# Side-chain replacements in a minibinder against ribosome-binding factor A

The target is ribosome-binding factor A from Gemmatimonadota.

Target sequence: MTKRRLEKVNEQLKREVSRILRREVHDPRVGLVTVTGVEVSGDLSVAQVYVRPASGEDSGWESMMEGLEAAASFVRRALGEDLHLRRIPELRFQEDHTLEEAMRIERILDEVLPEDEEGDADLGSEASASTEGGG

Starting binder sequence: SFLLRVYRELKKHPNDSLFELLERLGFFAKKDPENAELVERIAKRLKKASPKQIKKVFKYLKGDERVSKFFLIIAYSANRDYSDEEWINILKQ

Predicted starting complex, target first:
């Protein structure tokens, strides 16, 4: 399969796995999960499904991953009912710590870059007013 | 020299955007809007940072190869005008 075709399958799987986890899996350990990406193998045998807790906190990862592992066969079966792929991949859930990692970097930057002016200088300087932005 | 190998890989893709570099090197920040917003904010702050400050951040990240790689991609993308000598100094400890 070409890289472009695999990327389309990845996006399709991301949407469908997210929907099934949200709507059809009733394990309370799984109810607050964000799917951040999917990477399927070229032969469609295995898909790596990247996940994080919706809250962004560093607690609850073990419980979430246990719930996802328990639900994996159900999610795969539900995918097979909804999708017209040549093969429905086995799902391997992976932790995505990107948000936590970025937040850690940002905290370090707060310590290393002593001048953070956005919070102090002008309350109105954020210019978040979408004036003239009608275009 | 793990980070030096990452740096050399980044240089092979001079026309890639920040998010293209992240995706190429195994980070899915672009595909999640919250991740993307935070990454972009970090990049803007790193444009203002000195090489010495960037090196100091690597010291805080010491021992975590994945986060160090993530940070290097962002820092490199924000400061492509740094010379090879500057980058080697930042990365070699």
């Amino acid at each position: 399969m070409t890289k472009r075709r695999l990327e389309k399958v990845n996006e399709q799987l991301k949407r469908e796995v997210s929907r099934i986890l949200r709507r059809e899996v009733h394990d309370p350990r799984v109810g607050l999960v964000t799917v951040t990406g999917v990477e399927v193998s070229g032969d469609l045998s295995v898909a790596q499904v990247y996940v994080r807790p919706a809250s962004g906190e560093d607690s609850g990862w073990e419980s979430m991953m246990e719930g996802l592992e328990a639900a994996a066969s159900f999610v795969r079966r539900a995918l097979g009912e909804d999708l017209h792929l040549r093969r429905i991949p086995e799902l391997r859930f992976q932790e995505d710590h990107t948000l936590e990692e970025a937040m850690r970097i940002e905290r370090i930057l707060d310590e290393v870059l002593p001048e953070d002016e956005e919070g102090d200088a002008d309350l109105g300087s954020e210019a978040s007013a979408s004036t003239e932005g009608g275009g | 020299s793990f980070l030096l190998r990452v740096y050399r890989e980044l240089k092979k893709h001079p026309n890639d955007s920040l998010f293209e570099l992240l995706e190429r090197l195994g980070f899915f920040a672009k595909k999640d809007p919250e991740n993307a917003e935070l990454v972009e904010r970090i990049a803007k702050r790193l444009k203002k940072a000195s090489p010495k400050q960037i090196k100091k951040v690597f010291k805080y990240l010491k021992g975590d190869e994945r986060v160090s790689k993530f940070f290097l991609i962002i820092a490199y993308s924000a400061n492509r005008d740094y010379s090879d000598e500057e980058w080697i100094n930042i990365l070699k400890q």

All structures and outcomes here come from computer prediction, not from laboratory measurement.

## Along the target helix and beside the sheet

The first variant changes binder Glu34 to Trp in helix 3 and Tyr60 to Lys in helix 4. In the starting design, the initial reference, Glu34 forms a salt bridge with target Arg52, while Tyr60 rests on target Ile108 and shares a backbone hydrogen bond with Arg104.

Predicted affinity rises, and this variant becomes the reference. The binder shifts. Trp34 only grazes target Leu99, whereas Lys60 lies across target Ile108 and Val112 and pairs with Glu111. Lysine plausibly suits this nonpolar patch with its acidic edge, though neither replacement is tested alone.

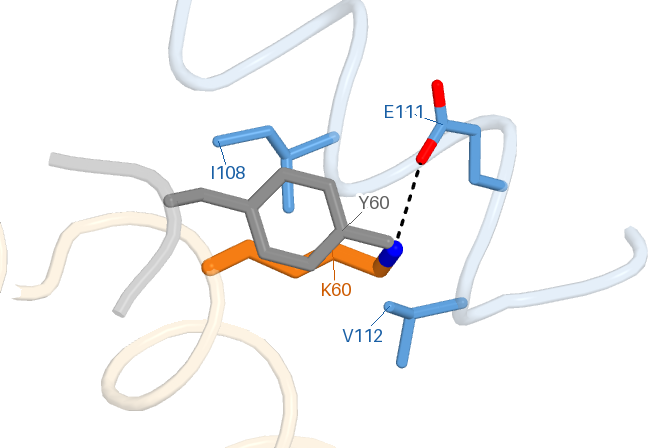
Binder Tyr60 to Lys, with the old side chain in gray, the new one in orange, and target Ile108, Glu111 and Val112 in blue. Throughout, dashed lines are the polar contacts of just the one model drawn; a bond that most other predictions lack is treated as absent in the text.

Next come Phe27 to Arg in a binder loop, Leu46 to Tyr in helix 3 and Phe70 to Tyr in helix 5. Phe27 brushes target Glu101, Leu46 meets target Leu109, and Phe70 covers target Glu101, Ala102 and Ile105.

Computed binding goes down, so the reference stands. Tyr46 still meets target Leu109, but the binder moves, and neither Arg27 nor Tyr70 holds a lasting contact. One possible cause is that the added hydroxyl at position 70 fits poorly in a largely nonpolar site.

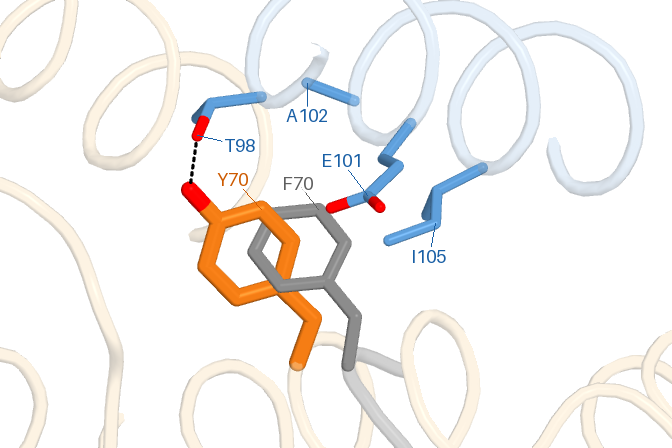
Binder Phe70 to Tyr beside target Thr98, Glu101, Ala102 and Ile105.

Two loop replacements follow, Lys31 to His and Asp64 to Tyr. Both original binder residues form salt bridges, Lys31 with target Glu39 and Asp64 with target Arg104.

The modelled interaction gets weaker, and the pair is dropped. His31 touches target Gly37, hydrogen-bonds to Glu39 and has a backbone hydrogen bond with Lys14. Tyr64 simply leans on target Arg104. These contacts may not repay the loss of charge pairing.

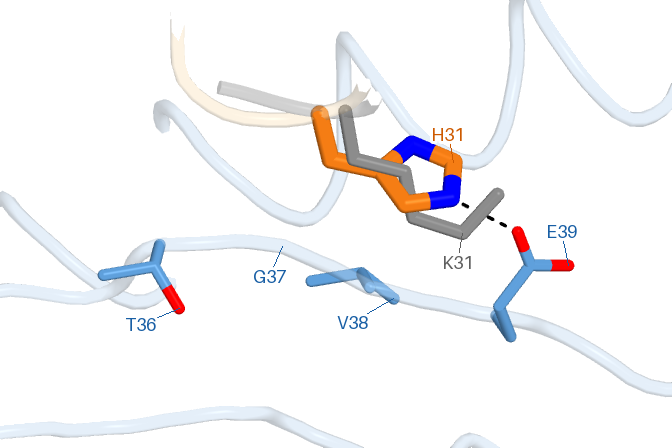
Binder Lys31 to His near target Thr36, Gly37, Val38 and Glu39.

Lys44 to Gly in helix 3 and Ser77 to Gln in helix 5 alter binder residues that have no consistent partner on the target. The pair is predicted to be neutral and is not kept. Neither new residue engages the target, which probably accounts for the indifference.

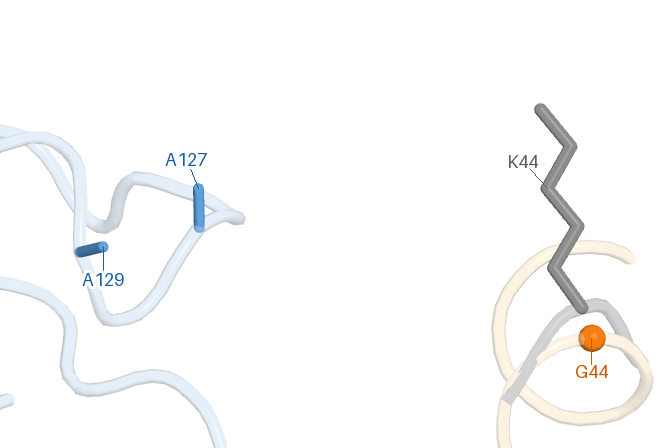
Binder Lys44 to Gly, shown with target Ala127 and Ala129.

## The binder loops and their neighbours

Another variant combines Phe28 to His in a loop, Asn35 to Thr in helix 3 and Lys56 to Thr in helix 4. Binder Phe28 rests on Tyr50 in the target's sheet. Asn35 hydrogen-bonds to target Asp96 and touches Thr98, while Lys56 lies against target Val112.

Predicted affinity rises sharply, and all three replacements enter the reference. His28 keeps the contact with target Tyr50, reaches Thr36 and hydrogen-bonds to Glu39. Thr35 sits against target Thr98 and Leu99, and Thr56 stays on target Val112. Nearby, binder Lys31 switches its salt bridge from target Glu39 to Glu11. Histidine may suit the partly polar sheet by offering both a ring and a hydrogen-bond donor, but its share of the gain is unknown.

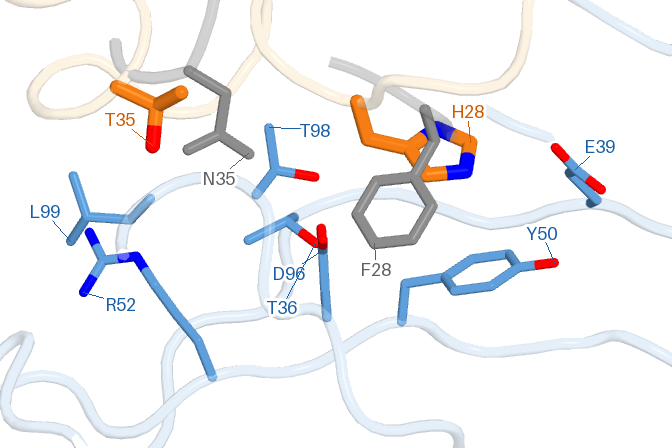
Binder Phe28 to His and Asn35 to Thr, with target Thr36, Glu39, Tyr50, Asp96, Thr98 and Leu99.

The loop replacement Asp32 to Pro is then paired with Leu46 to Tyr. Binder Asp32 touches target Thr36 and forms a salt bridge with Arg52, and Leu46 contacts target Leu109.

The predicted effect is strongly negative, leaving the reference unchanged. Tyr46 retains its partner, but Pro32 has none, and binder Lys31 parts from target Glu11. Proline removes a charge and restricts the backbone, either of which could unsettle the loop. Tyr46 may also contribute, since both variants containing it lose ground.

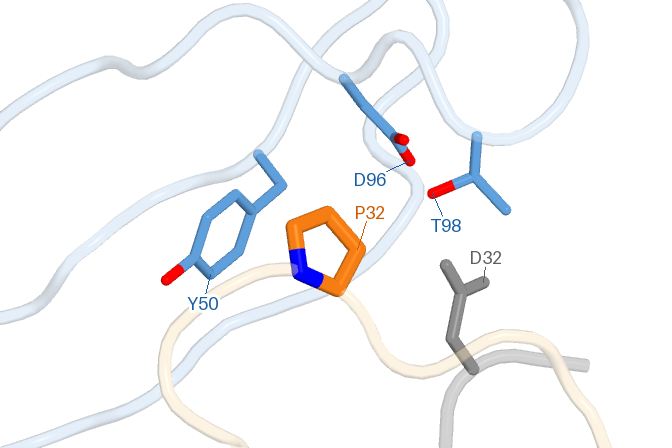
Binder Asp32 to Pro near target Tyr50, Asp96 and Thr98, with the old binder superimposed on the new pose.

The next variant carries Arg41 to Lys in helix 3, Lys52 to Thr in helix 4 and Asp64 to Phe. Binder Arg41 pairs with target Glu106 and Asp64 with target Arg104, while Lys52 has no regular contact.

Computed binding goes down, and none is retained. Lys41 preserves the salt bridge and Thr52 remains unengaged, but Phe64 scarcely reaches target Arg104. Both variants with an aromatic residue at position 64 thus fare worse, suggesting that this arginine prefers a less bulky, polar partner.

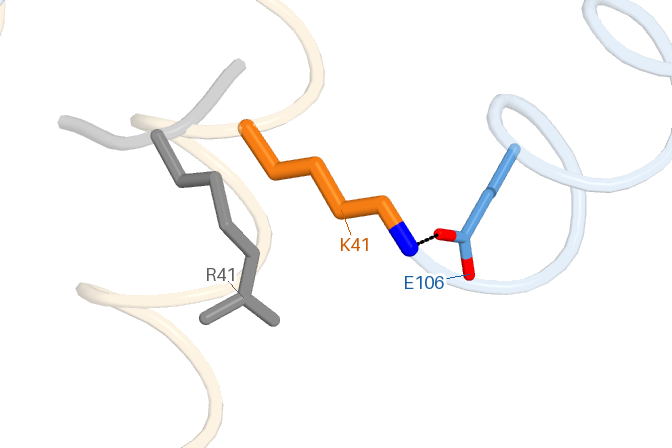
Binder Arg41 to Lys opposite target Glu106.

Lys31 to Gly now accompanies Trp34 to Glu, which restores the starting residue. In the reference, binder Lys31 pairs with target Glu11 and touches Lys14, and Trp34 spreads over target Ser55, Gly56, Leu99 and Met103.

The modelled interaction gets stronger, making this the new reference. Gly31 shares a backbone hydrogen bond with target Lys14, and Glu34 forms a salt bridge with target Arg52 while touching Leu99. Binder His28 also reaches target Gly37. Glycine may let the loop settle closer, and glutamate adds charge pairing, but the two effects are not separated.

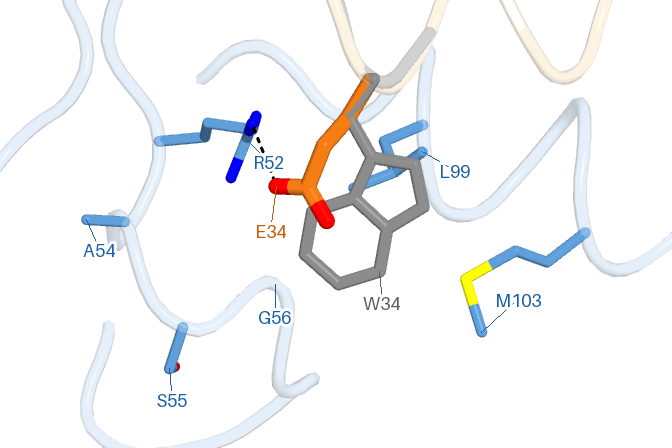
Binder Trp34 to Glu among target Arg52, Ala54, Ser55, Gly56, Leu99 and Met103.

## The helix-to-helix face

Leu38 to Met in helix 3 is combined with Ala49 to Trp in the following loop. Binder Leu38 lies against target Ala102, Met103 and Glu106, and Ala49 against target Leu113.

Predicted affinity holds about level, so the reference stays. Met38 still contacts target Ala102 and Met103, and Trp49 meets target Leu109 and Val112. Binder Gln53 and Val57, however, lose touch with target Leu113 and Val112, respectively. The added bulk seems merely to redistribute the packing.

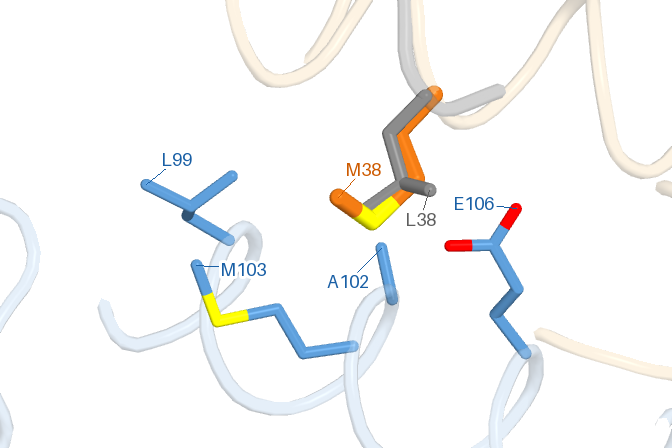
Binder Leu38 to Met against target Leu99, Ala102, Met103 and Glu106.

Leu46 to Ala shortens a binder side chain that touches target Leu109, while Lys69 to Leu changes a helix 5 residue with no stable partner. Together they are predicted to be neutral and are set aside. Neither new residue holds on to the target. The Leu46 contact appears dispensable, perhaps because binder Ile42 and Arg45 also cover target Leu109.

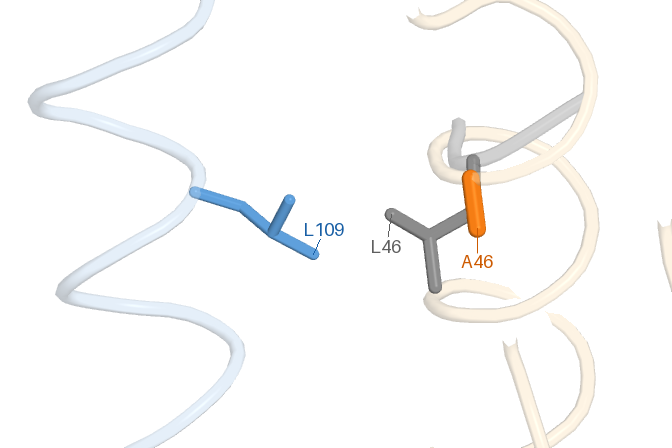
Binder Leu46 to Ala beside target Leu109.

Arg45 to Leu in helix 3 comes with Val57 to Leu in helix 4. Binder Arg45 lies along target Leu109, hydrogen-bonds to its backbone and pairs with Asp110. Val57 touches target Ile108 and Val112.

Computed binding hardly moves, and the reference is retained. Leu45 only skims target Leu109 and Leu113, while Leu57 adds Leu109 to the partners valine had. Either the extra packing offsets the lost polar bonds, or those bonds contribute little.

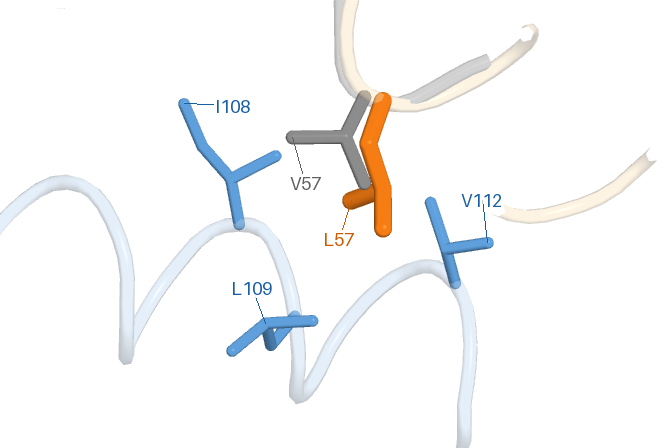
Binder Val57 to Leu with target Ile108, Leu109 and Val112.

Leu46 to Ala returns, this time with Phe70 to Leu. Binder Leu46 contacts target Leu109, and Phe70 spans target Thr98, Glu101, Ala102 and Ile105.

The predicted effect is negligible, and neither is adopted. Ala46 again falls short of the target, while Leu70 keeps target Glu101, Ala102 and Ile105. Nonpolar bulk without an aromatic ring seems sufficient at position 70.

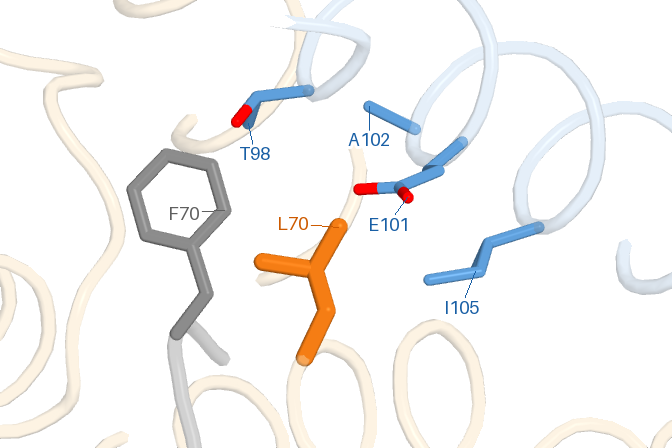
Binder Phe70 to Leu facing target Thr98, Glu101, Ala102 and Ile105.

Glu34 to Leu and Arg45 to Glu change binder residues that form salt bridges with target Arg52 and Asp110, respectively. The modelled interaction is about as strong as before, and the reference stands. Leu34 touches target Leu99, and Glu45 makes only glancing contact with target Leu109 and Leu113. Both bridges appear expendable, possibly because water competes well for these charges.

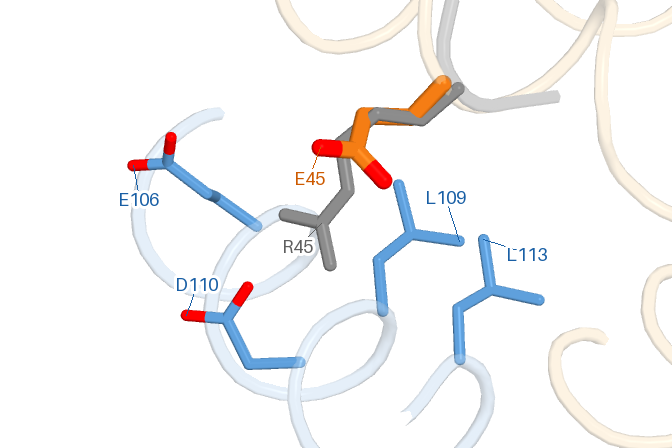
Binder Arg45 to Glu near target Glu106, Leu109, Asp110 and Leu113.

## Around target Arg52, Thr98 and Arg104

A further variant makes the replacements His28 to Leu, Asp32 to Thr and Thr35 to Phe. Binder His28 contacts target Thr36, Gly37 and Tyr50 and hydrogen-bonds to Glu39. Asp32 touches target Thr36 and pairs with Arg52, and Thr35 rests on target Thr98 and Leu99.

Predicted affinity falls steeply, and the variant is discarded. Leu28 touches target Glu39 and Tyr50 without a hydrogen bond, Thr32 keeps only target Thr36, and Phe35 retains threonine's partners. Binder Glu34 also separates from target Arg52. Lost polar bonding to the sheet is a likely cause, though no single replacement can be blamed.

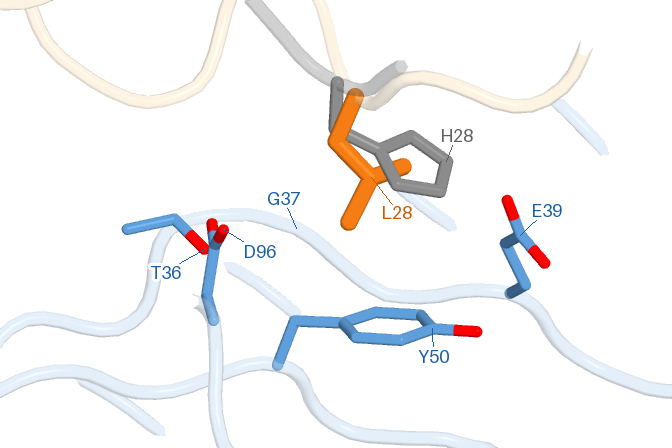
Binder His28 to Leu near target Thr36, Gly37, Glu39 and Tyr50, with the old binder overlaid on the new pose.

Asp32 to Tyr and Thr35 to Lys revisit two of these binder sites, the former facing target Thr36 and Arg52, the latter target Thr98 and Leu99.

This pair is predicted to be strongly deleterious and is not kept. Tyr32 lies on target Thr34 and Thr36 and hydrogen-bonds to Arg52, while Lys35 pairs with target Asp96. Yet binder Gly31 loses its hydrogen bond to target Lys14, and Glu34 its bridge to target Arg52. The larger side chains may gain their contacts at the expense of the loop's fit.

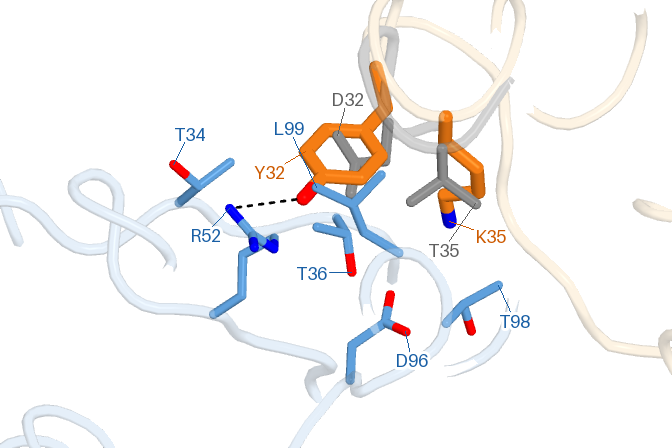
Binder Asp32 to Tyr and Thr35 to Lys, with target Thr34, Thr36, Arg52, Asp96, Thr98 and Leu99.

Phe70 to Leu is next combined with Ile88 to Glu in helix 6. Binder Phe70 covers target Thr98, Glu101, Ala102 and Ile105, whereas Ile88 has no persistent contact.

Computed binding is essentially unchanged, and the reference remains. Leu70 again gives up only target Thr98, and Glu88 finds no partner, supporting the inference that leucine can stand in for the ring.

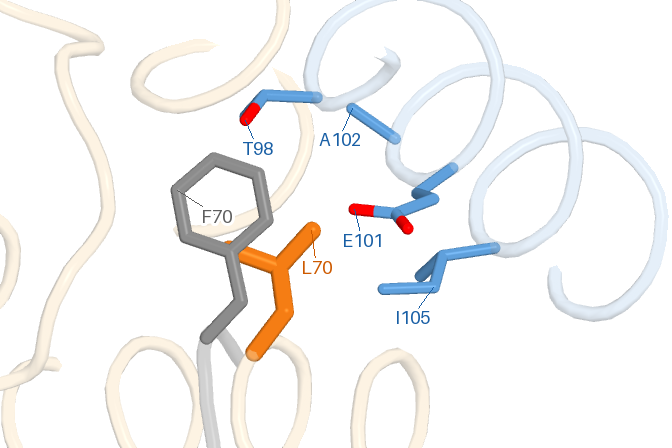
Binder Phe70 to Leu alongside target Thr98, Glu101, Ala102 and Ile105.

Asp32 to Gly and Phe70 to Ser shrink two binder residues. Asp32 meets target Thr36 and Arg52, and Phe70 occupies the patch around target Ala102 and Ile105.

The modelled interaction gets much weaker, so both are rejected. Gly32 hardly reaches target Thr36, and Ser70 offers only a hydrogen bond to target Glu101. Binder His28 and Gly31 lose contacts too. A loosened loop, lost nonpolar packing or both could explain the drop.

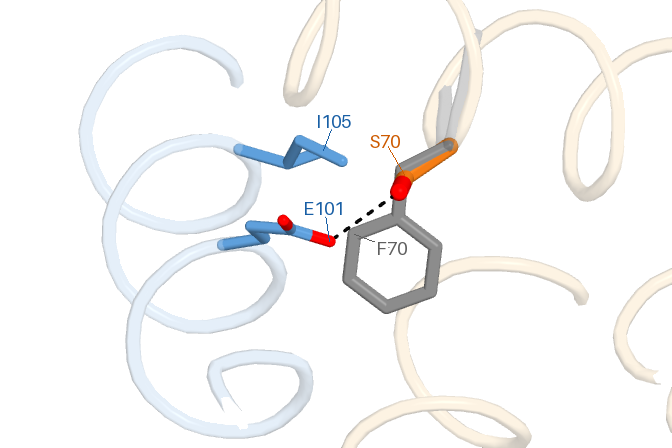
Binder Phe70 to Ser beside target Glu101 and Ile105, with the old binder superimposed on the new pose.

Thr56 to Phe and Asp64 to Gln alter binder residues that respectively touch target Val112 and form a salt bridge with target Arg104. Predicted affinity stays about the same, and neither is carried forward. Phe56 makes no sustained contact, while Gln64 hydrogen-bonds to target Arg104. A polar partner for this arginine apparently suffices even without a charge.

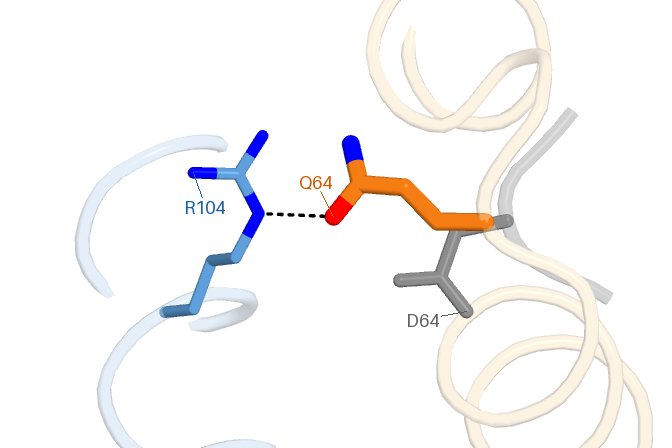
Binder Asp64 to Gln opposite target Arg104.

## The interface as a whole

The best design differs from the start by Phe28 to His, Lys31 to Gly, Asn35 to Thr, Lys56 to Thr and Tyr60 to Lys. Its computed binding is far stronger, and its interface is predicted with confidence.

Final binder sequence: SFLLRVYRELKKHPNDSLFELLERLGFHAKGDPETAELVERIAKRLKKASPKQIKTVFKKLKGDERVSKFFLIIAYSANRDYSDEEWINILKQ

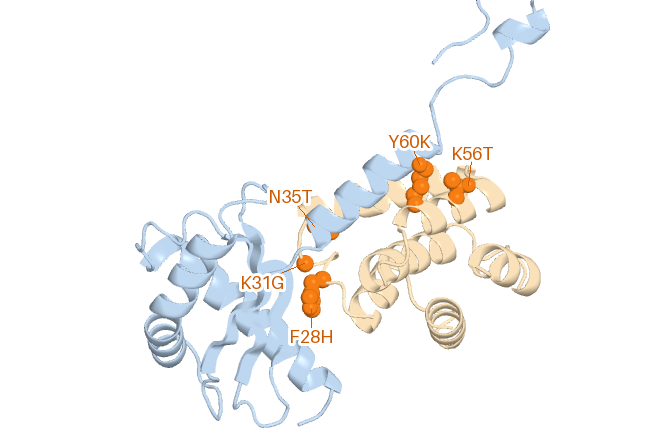
The whole final complex, with the target in pale blue, the binder in pale orange and side chains that differ from the start as orange spheres.

At the target's sheet, the predictions favor a compact, polar binder loop: histidine at 28 to meet target Glu39 and Tyr50, glycine at 31 near target Lys14, and aspartate at 32 opposite target Arg52. Threonine at 35 adjoins this loop, against target Thr98 and Leu99. Every variant lacking Asp32 has much lower predicted affinity, although each also carries other replacements.

Along the target helix, the favored design sets nonpolar residues, including binder Leu38, Ile42, Val57 and Phe70, against target Ala102, Ile105, Ile108, Leu109 and Val112. Leucine serves about as well at 70. Bordering that strip, the predictions favor lysine at 60 near target Glu111, and aspartate or glutamine at 64 for target Arg104. Binder positions 34, 45 and 56 tolerate quite different side chains.

On the evidence of combined replacements, the predictions argue against removing Asp32 and against leucine at 28, phenylalanine or lysine at 35, tyrosine at 46, aromatic rings at 64 and hydroxyl-bearing side chains at 70.